How do you get a grip on a surface where greasy side chains sit among lysines? A lysine offers a hydrocarbon stem to lean against, but it ends in a positive charge that needs water or a polar partner. That is the problem posed by this mostly helical site on a bacterial HTH arsR-type domain-containing protein, and our binder is a nanobody.

Here is the target: MQDLKTVIKILKAISDEGRLRIISLLISKKDLCVCEIRDLIGLSQSTISSHLKKLENSGLVNFNKDGKWINYNLDPNLDPGTKKLLKNIISIIKDDPRIRDDLARLVNVNREDICNRQ

And here is the starting nanobody: QVQLVESGGGLVQAGGSLRLSCAASGFTDDLGRFHWYRQAPGKEREWVAAILWPGGFTHYADSVKGRFTISRDNAKNTVYLQMNSLKPEDTAVYYCNVQGFDVEDGWQSYWGQGTQVTVSS

Predicted complex (target, then binder):
């Protein structure tokens, strides 16, 4: 059971188009790095990093280091009610053209090609 | 408890067709994404096709593009792989895989036991 202040913090964190798009990606695929998210959404890296920081501060998103990669995910310890809220919101907007386009591109993301630019 | 059961494999002559089915039970997430993988003897498992909700986004490995079609029946919670113009190199065990974010358990990936496809020349 989450308290009122925590729920308000979560609601404020997801009240943004960019951050909802990031949530839709993280609900759909495990372990995404900043450059993958940037490539999929088409915003600047500084904007994506700022969005990820806000999502992290709200407790919705965390990251871990896996070798040379920093992997972002929905926090696995999220309250079941919060997880259900996020899934329901994404389900409501599932036919939005931007959400559909993001998810279509997600199927074919190649981390090594996108994130390892020499 | 999620279970995936593949069926529809078998022996077929080159140039023939088969339709594989993957029945999912215990997985009710409309947001899930389904894959077909295959593994030939002595080779690594390779990705073949994917279908992402909402039910219309499909993608294929280059080796099967134009010959294979993945589809999904959400009412039956079943994914299909229609394989046409089969070649001996398509001989493999075909695996169904579903990935999704579970409310109770977080990110999950489930595999079926596989179904054998053998294409004779």
């Amino acid at each position: 059971m989450q308290d009122l202040k925590t729920v308000i913090k979560i609601l404020k964190a997801i009240s943004d188009e960019g951050r909802l798009r990031i949530i839709s990606l993280l609900i759909s695929k495990k372990d995404l790095c900043v450059c993958e998210i940037r490539d999929l959404i088409g915003l600047s890296q500084s904007t994506i990093s700022s969005h990820l920081k806000k999502l992290e501060n709200s407790g919705l998103v965390n990251f871990n280091k896996d070798g040379k990669w920093i992997n972002y995910n929905l926090d696995p310890n999220l309250d079941p009610g919060t997880k259900k809220l996020l899934k329901n919101i994404i389900s409501i907007i599932k036919d939005d053209p931007r959400i559909r386009d993001d998810l279509a591109r997600l199927v074919n993301v190649n981390r090594e090609d996108i994130c390892n630019r020499q | 408890q999620v279970q995936l059961v593949e069926s529809g494999g078998g022996l077929v002559q080159a140039g023939g067709s088969l339709r594989l089915s993957c029945a999912a039970s215990g997985f009710t997430d409309d947001l899930g994404r389904f894959h077909w993988y295959r593994q030939a003897p002595g080779k690594e498992r390779e990705w073949v096709a994917a279908i992402l909700w909402p039910g219309g986004f499909t993608h294929y490995a280059d080796s099967v593009k134009g010959r294979f079609t993945i589809s999904r029946d959400n009412a039956k919670n079943t994914v299909y792989l229609q394989m046409n113009s089969l070649k001996p190199e398509d001989t493999a065990v075909y695996y169904c895989n579903v990935q999704g974010f579970d409310v109770e358990d977080g990110w999950q990936s489930y595999w079926g036991q596989g179904t054998q496809v053998t294409v004779s020349s």

Every structure and binding effect I describe is computed, not observed. Numbering runs sequentially along each chain, with no antibody scheme. Changes are always in the nanobody, and each candidate is compared with its parent, the best design so far.

We begin with Pro54Val, and the predicted consequence for complex formation is no real difference. This CDR2 proline has no lasting contact with the target. Valine reaches the target's Lys94 and Leu103, but the neighbouring Trp53 lets go of Lys94, so the two effects may cancel.

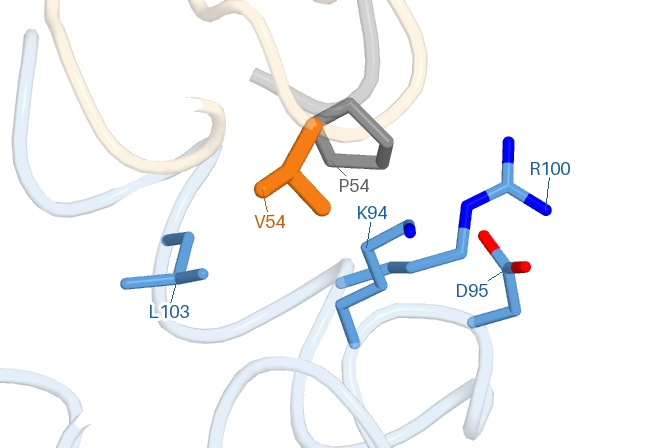
Pro54Val near the target's Lys94 and Leu103, with the old side chain gray, the new one orange and target residues blue. Here and below, any dashes link polar atoms that lie close in one sampled model; only those that persist from model to model count as bonds in the text.

Predicted affinity following Asp29Leu + Val103Tyr turns out much lower. In the parent, Asp29 of CDR1 forms a salt bridge with the target's Lys87, while Val103 of CDR3 rests against the target's Pro80, Lys84 and Lys87 and makes a backbone hydrogen bond to Lys83. The candidate cannot be placed reliably, so the lost charge, the added bulk or both could be responsible.

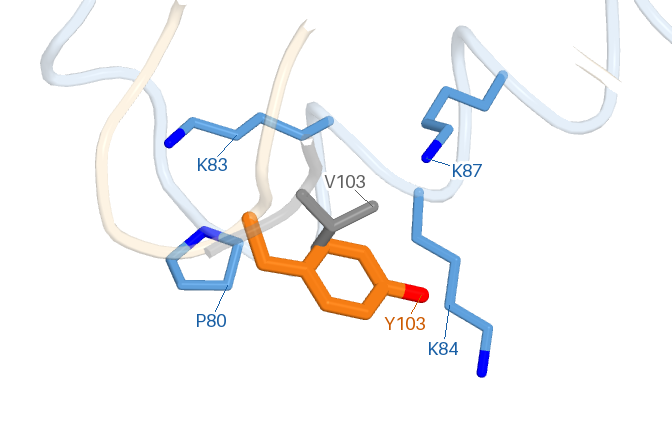
Val103Tyr with the target's Pro80, Lys83, Lys84 and Lys87.

So here's the deal with Trp107Phe: it is predicted to bind about the same. The CDR3 tryptophan lies across the target's Ser28, Lys29 and Lys30. Phenylalanine keeps both lysines but loses Ser28, and the nanobody's Leu31 and Val103 slip off Lys87. A smaller aromatic face apparently suffices.

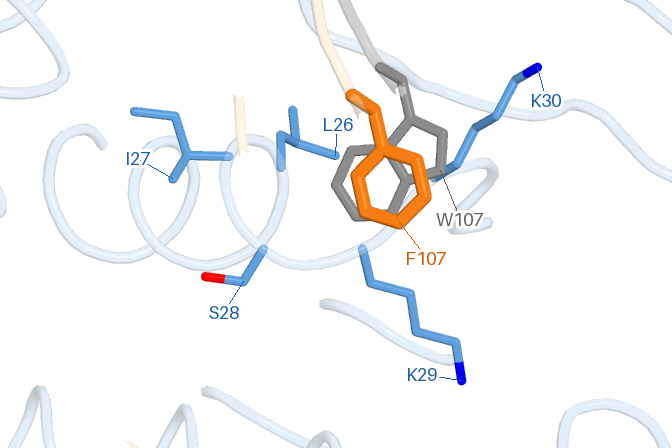
Trp107Phe beside target residues Leu26 through Lys30.

Upon Val103Ser, the complex is expected to form less readily. Serine is small and polar, and plausibly covers the target's Pro80 and the stems of Lys84 and Lys87 less well than valine. The modelled placement is uncertain, though, so that remains a guess.

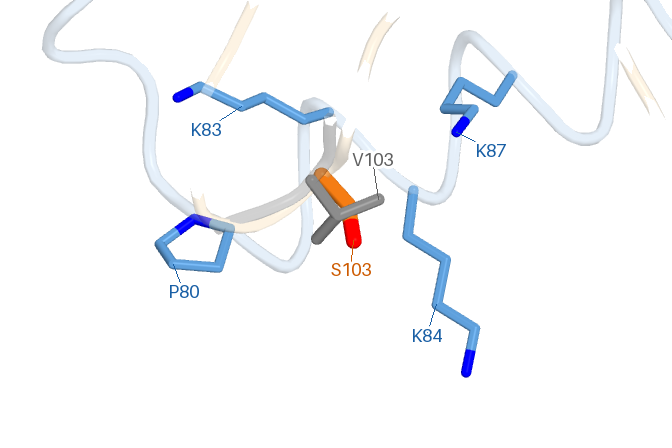
Val103Ser with the target's Pro80, Lys83, Lys84 and Lys87.

With Pro54Leu installed, we have an equivalent predicted binder. Where proline makes no dependable contact, leucine only grazes the target's Lys94, which seems too little to matter.

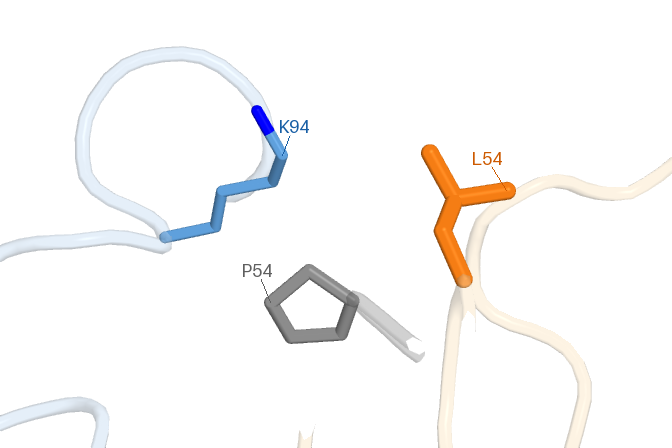
Pro54Leu near the target's Lys94, with the old binder laid onto the new pose.

For Pro54Val + Val103Asp, the computed consequence is a loss. The arrangement is too uncertain to read new contacts from. Pro54Val alone is neutral in this parent, so suspicion falls on the aspartate, which replaces valine's nonpolar contact with the target's Pro80 and lysine stems by a charge.

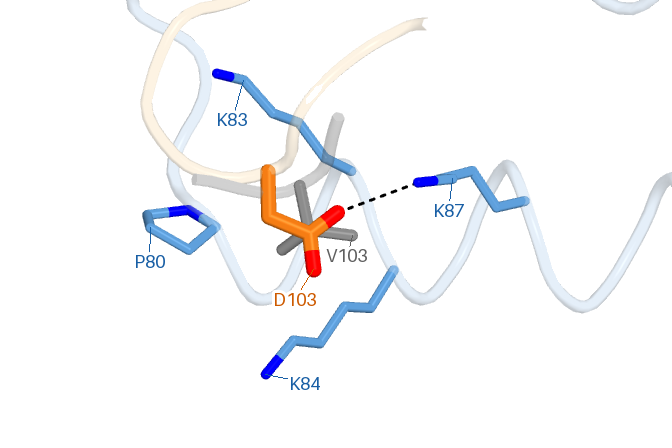
Val103Asp with the target's Pro80, Lys83, Lys84 and Lys87.

Modelled affinity following Leu31Phe + Arg33Ile turns out higher. Both sit in CDR1. Leucine touches the target's Lys87 and Ile90, and phenylalanine extends that footprint to Ile27 and Ser91. Arginine holds a positive charge close to the target's Lys29, whereas isoleucine simply rests against it. In CDR2, Leu52 gains the target's Leu106, and Pro54 takes over Lys94 from Trp53 and adds Leu103. Broader coverage and less repulsion could both help, and this candidate becomes the parent.

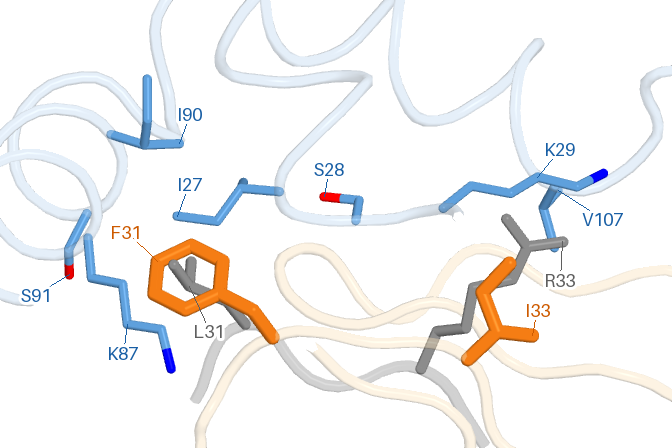
Leu31Phe + Arg33Ile with the target's Ile27, Lys29, Lys87, Ile90 and Ser91.

Here's the story with Phe101Leu: it is predicted to bind better. This CDR3 residue trades the target's Leu74 and Lys83 for Ile27 and Lys87, keeping its backbone hydrogen bond to Lys87. The nanobody's Glu104 also reaches the target's Pro80. Perhaps the smaller side chain lets the loop settle more comfortably. We carry it forward.

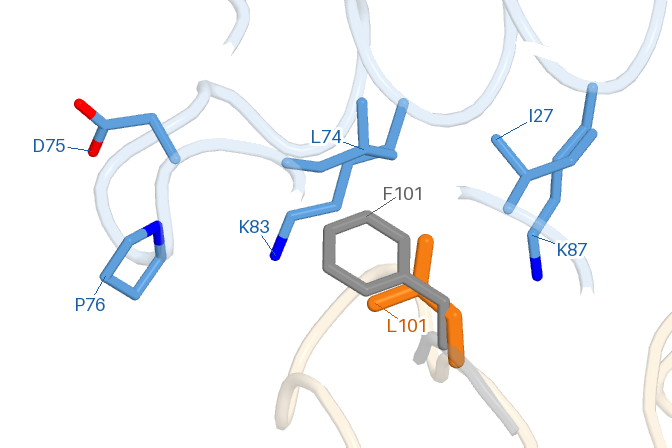
Phe101Leu among the target's Ile27, Leu74, Lys83 and Lys87.

Upon Phe31Leu, the modelled complex forms far less readily. Leucine keeps the target's Ile27 and Lys87 but gives up Ile90 and Ser91, and CDR2 loses its hold on the target's Leu106 and Val107. This reversal isolates position 31, and suggests that the ring matters because it spans a patch leucine cannot cover.

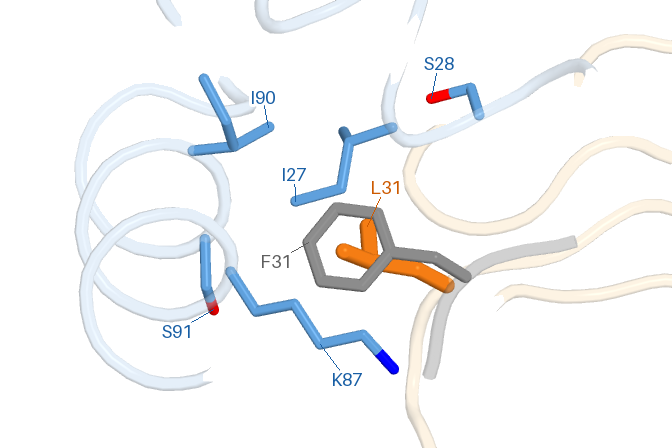
Phe31Leu with the target's Ile27, Ser28, Lys87, Ile90 and Ser91.

With Asp30Glu + Gly100Phe installed, the prediction is a superior binder. Neither original residue engages the target consistently. Glutamate, one carbon longer, reaches from CDR1 to hydrogen-bond with the target's Ser91, while the CDR3 phenylalanine finds no regular partner. CDR2 sheds contacts with the target's Lys94, Leu106 and Val107. The hydrogen bond is the visible gain, but replacing glycine could also stiffen CDR3, so I cannot divide the credit. Both changes enter the parent.

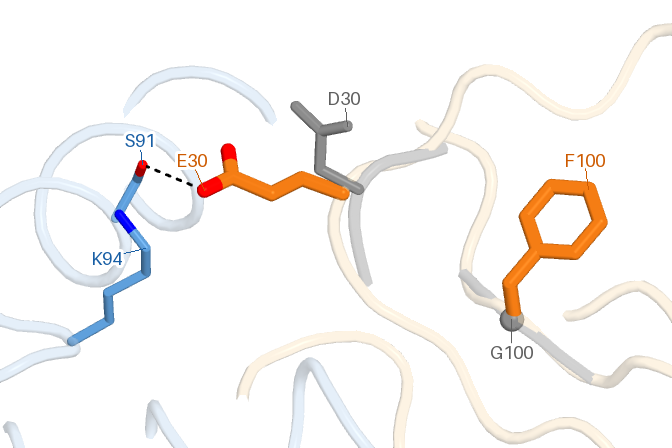
Asp30Glu + Gly100Phe, with the target's Ser91 and Lys94.

Trp107Gln brings a large predicted loss in complex formation. Tryptophan now covers the target's Ile27 through Lys30, and glutamine retains only Lys30. The nanobody's Val103 also stops leaning on Lys83, and CDR2 regaining its shed contacts does not compensate. A flexible amide seems a poor substitute for a broad ring.

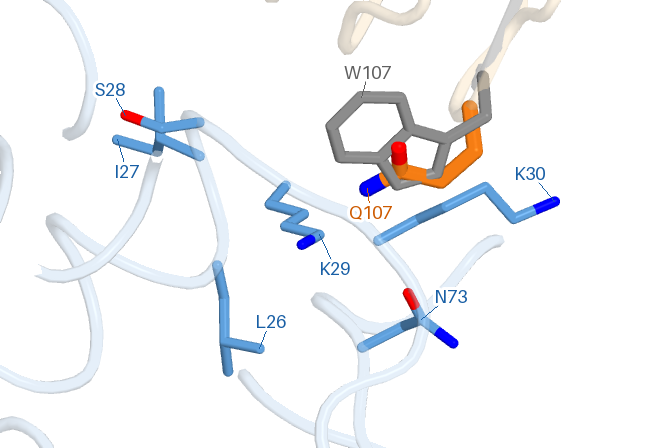
Trp107Gln beside target residues Leu26 through Lys30 and Asn73.

Computed affinity following Phe57Leu turns out much lower. This CDR2 ring lies along a target helix, against Arg100, Leu103 and Ala104, and leucine reaches only the alanine. Greasiness alone appears insufficient, probably because a flat ring can cover the arginine and the leucine together.

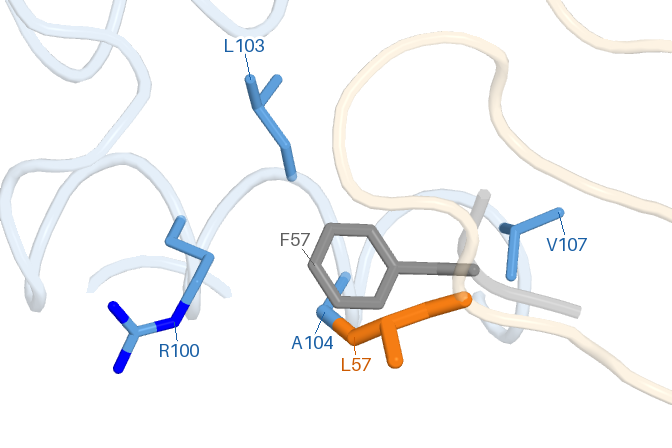
Phe57Leu with the target's Arg100, Leu103, Ala104 and Val107.

And the deal with Phe57Tyr? It is expected to bind about the same. Tyrosine preserves the contacts with the target's Arg100, Leu103 and Ala104, which supports the idea that the ring does the work. The hydroxyl adds nothing evident.

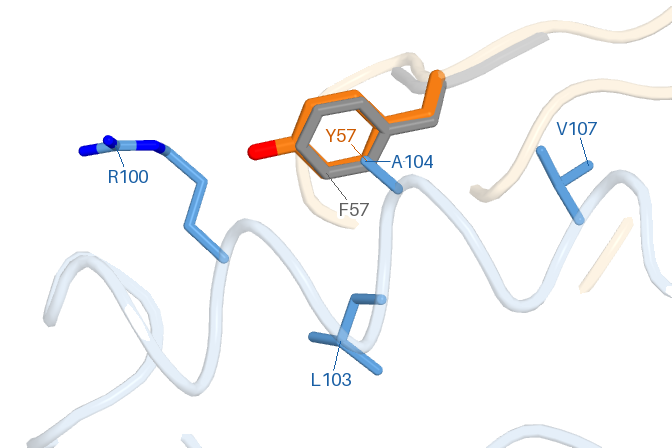
Phe57Tyr with the target's Arg100, Leu103, Ala104 and Val107.

Upon Glu30Arg, the complex is predicted to form about as readily. Arginine keeps a hydrogen bond to the target's Ser91 and adds Asn88. CDR2 recovers the target's Leu106 and Lys94, while the nanobody's Phe31 comes off Ser91 and its Leu101 stops leaning on Lys87. Since reversing the charge is tolerated, reach and hydrogen bonding may matter more than sign.

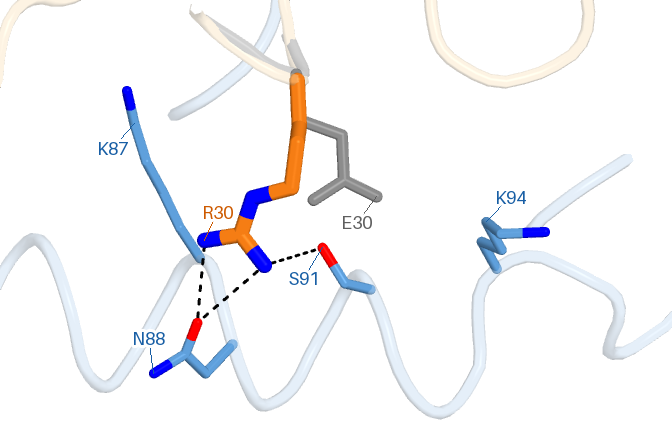
Glu30Arg with the target's Lys87, Asn88, Ser91 and Lys94.

With Glu30Tyr installed, we get an inferior predicted binder. The hydrogen bond to the target's Ser91 disappears, and nothing durable replaces it. Tyrosine has a hydroxyl, but its rigid ring presumably cannot aim that group as a flexible chain could.

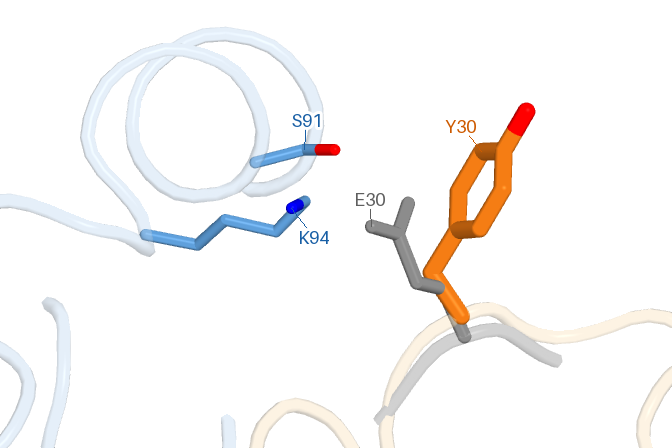
Glu30Tyr near the target's Ser91 and Lys94.

Now Pro54Val again, in the current parent, and the computed consequence is a gain. Proline has no persistent contact, whereas valine settles against the target's Lys94, and the nanobody's Phe31 adds the target's Ser28. Why the difference from before? Possibly because Trp53 has already left Lys94, so this time nothing is traded away. The valine stays.

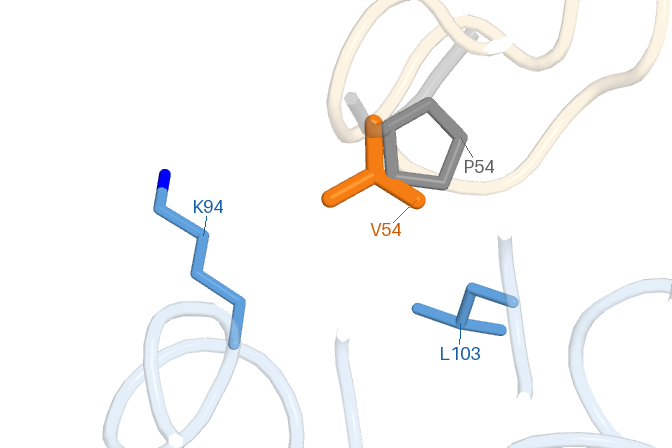
Pro54Val with the target's Lys94 and Leu103.

Predicted affinity following Ile51Ser turns out essentially unchanged. Both side chains merely brush the target's Val107, so this CDR2 position seems to contribute little directly, and we keep isoleucine.

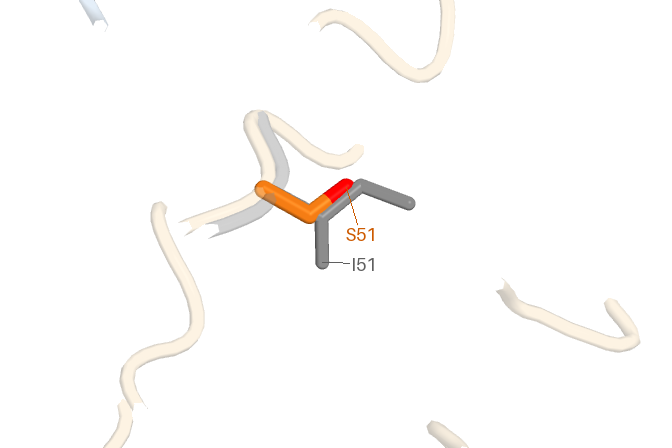
Ile51Ser, with no target residue close enough to be drawn.

Here's how things stand with Ile33Arg + Val103Asp: the candidate is predicted to bind about the same. Arginine maintains contact with the target's Lys29 and hydrogen-bonds to the backbone of Ser28. Aspartate keeps the backbone bond to the target's Lys83 and the contact with Lys84, and forms a salt bridge with Lys87. Meanwhile the nanobody's Leu101 shifts its side chain from Lys87 to Lys83, and its Phe31 leaves Ser28. So neither arginine at 33 nor aspartate at 103 is forbidden; in this setting, new polar bonds may repay their costs. The parent stands.

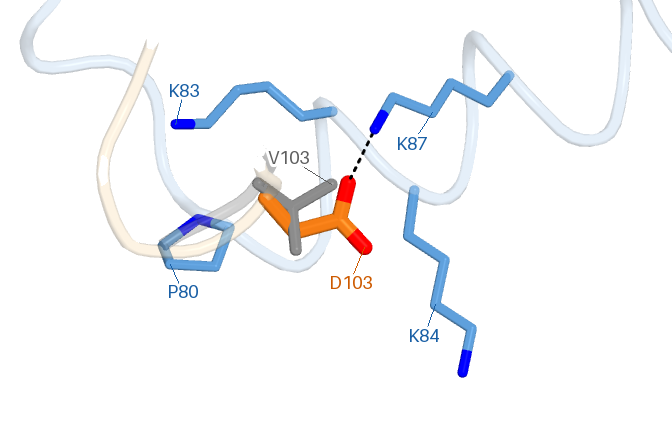
Val103Asp with the target's Pro80, Lys83, Lys84 and Lys87.

Upon Phe31Leu + Trp107Leu, the modelled complex forms much less readily. Both leucines miss the target's Ile27, and Leu31 also misses Ser28. Glu30 loses a salt bridge it makes in the parent with the target's Lys94, Ile33 leaves the target's Lys29, and His59 loses its hydrogen bond to the target's Asn108. New contacts from the nanobody's His35 and Trp47 around the target's Val107 do not compensate. Phe31Leu alone was already costly, so the share due to Trp107Leu is unknown.

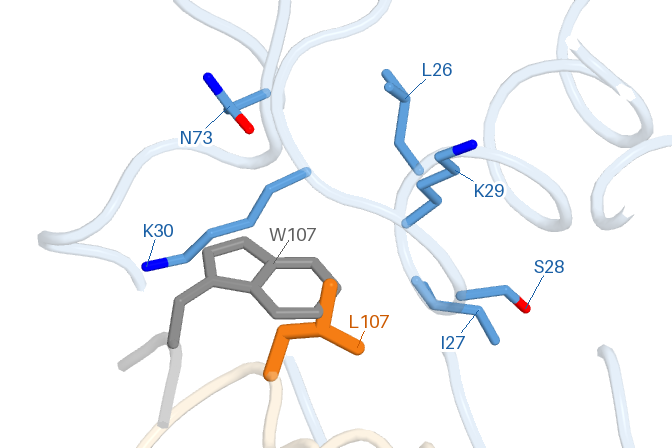
Trp107Leu beside target residues Leu26 through Lys30 and Asn73.

The best design overall therefore carries Asp30Glu + Leu31Phe + Arg33Ile + Pro54Val + Gly100Phe + Phe101Leu. It is predicted to bind far better than the start, with a confidently modelled interface.

Here is its sequence: QVQLVESGGGLVQAGGSLRLSCAASGFTDEFGIFHWYRQAPGKEREWVAAILWVGGFTHYADSVKGRFTISRDNAKNTVYLQMNSLKPEDTAVYYCNVQFLDVEDGWQSYWGQGTQVTVSS

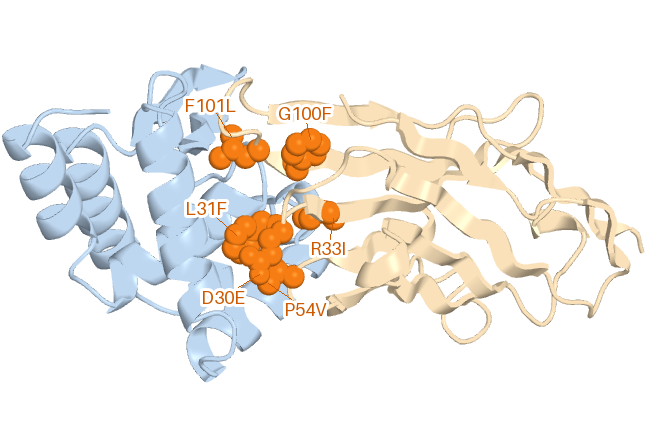
The whole final complex, with the target pale blue, the binder pale orange and side chains that differ from the start as orange spheres.

So what does this target want? Above all, the predictions favor aromatic faces at three nanobody positions: phenylalanine at 31, spanning the target's Ile27, Lys87 and Ile90; phenylalanine or tyrosine at 57, over the target's Arg100, Leu103 and Ala104; and tryptophan or phenylalanine at 107, along the target's loop at Lys29 and Lys30.

Around the lysine stems they favor more compact hydrophobic residues: leucine at nanobody position 101, valine at 103 and, once the surroundings suit it, valine at 54. At position 30, they favor a long, flexible hydrogen-bonding side chain that reaches the target's Ser91. The best design also retains Asp29 paired with the target's Lys87, and His59 bonded to the target's Asn108, though neither is tested alone.

They argue against leucine at 31 or 57, glutamine at 107, tyrosine at 30 and serine at 103, while aspartate at 103 depends on context. On this lysine-rich surface, the predictions reward covering the nonpolar patches and placing polar groups where they can actually reach a partner.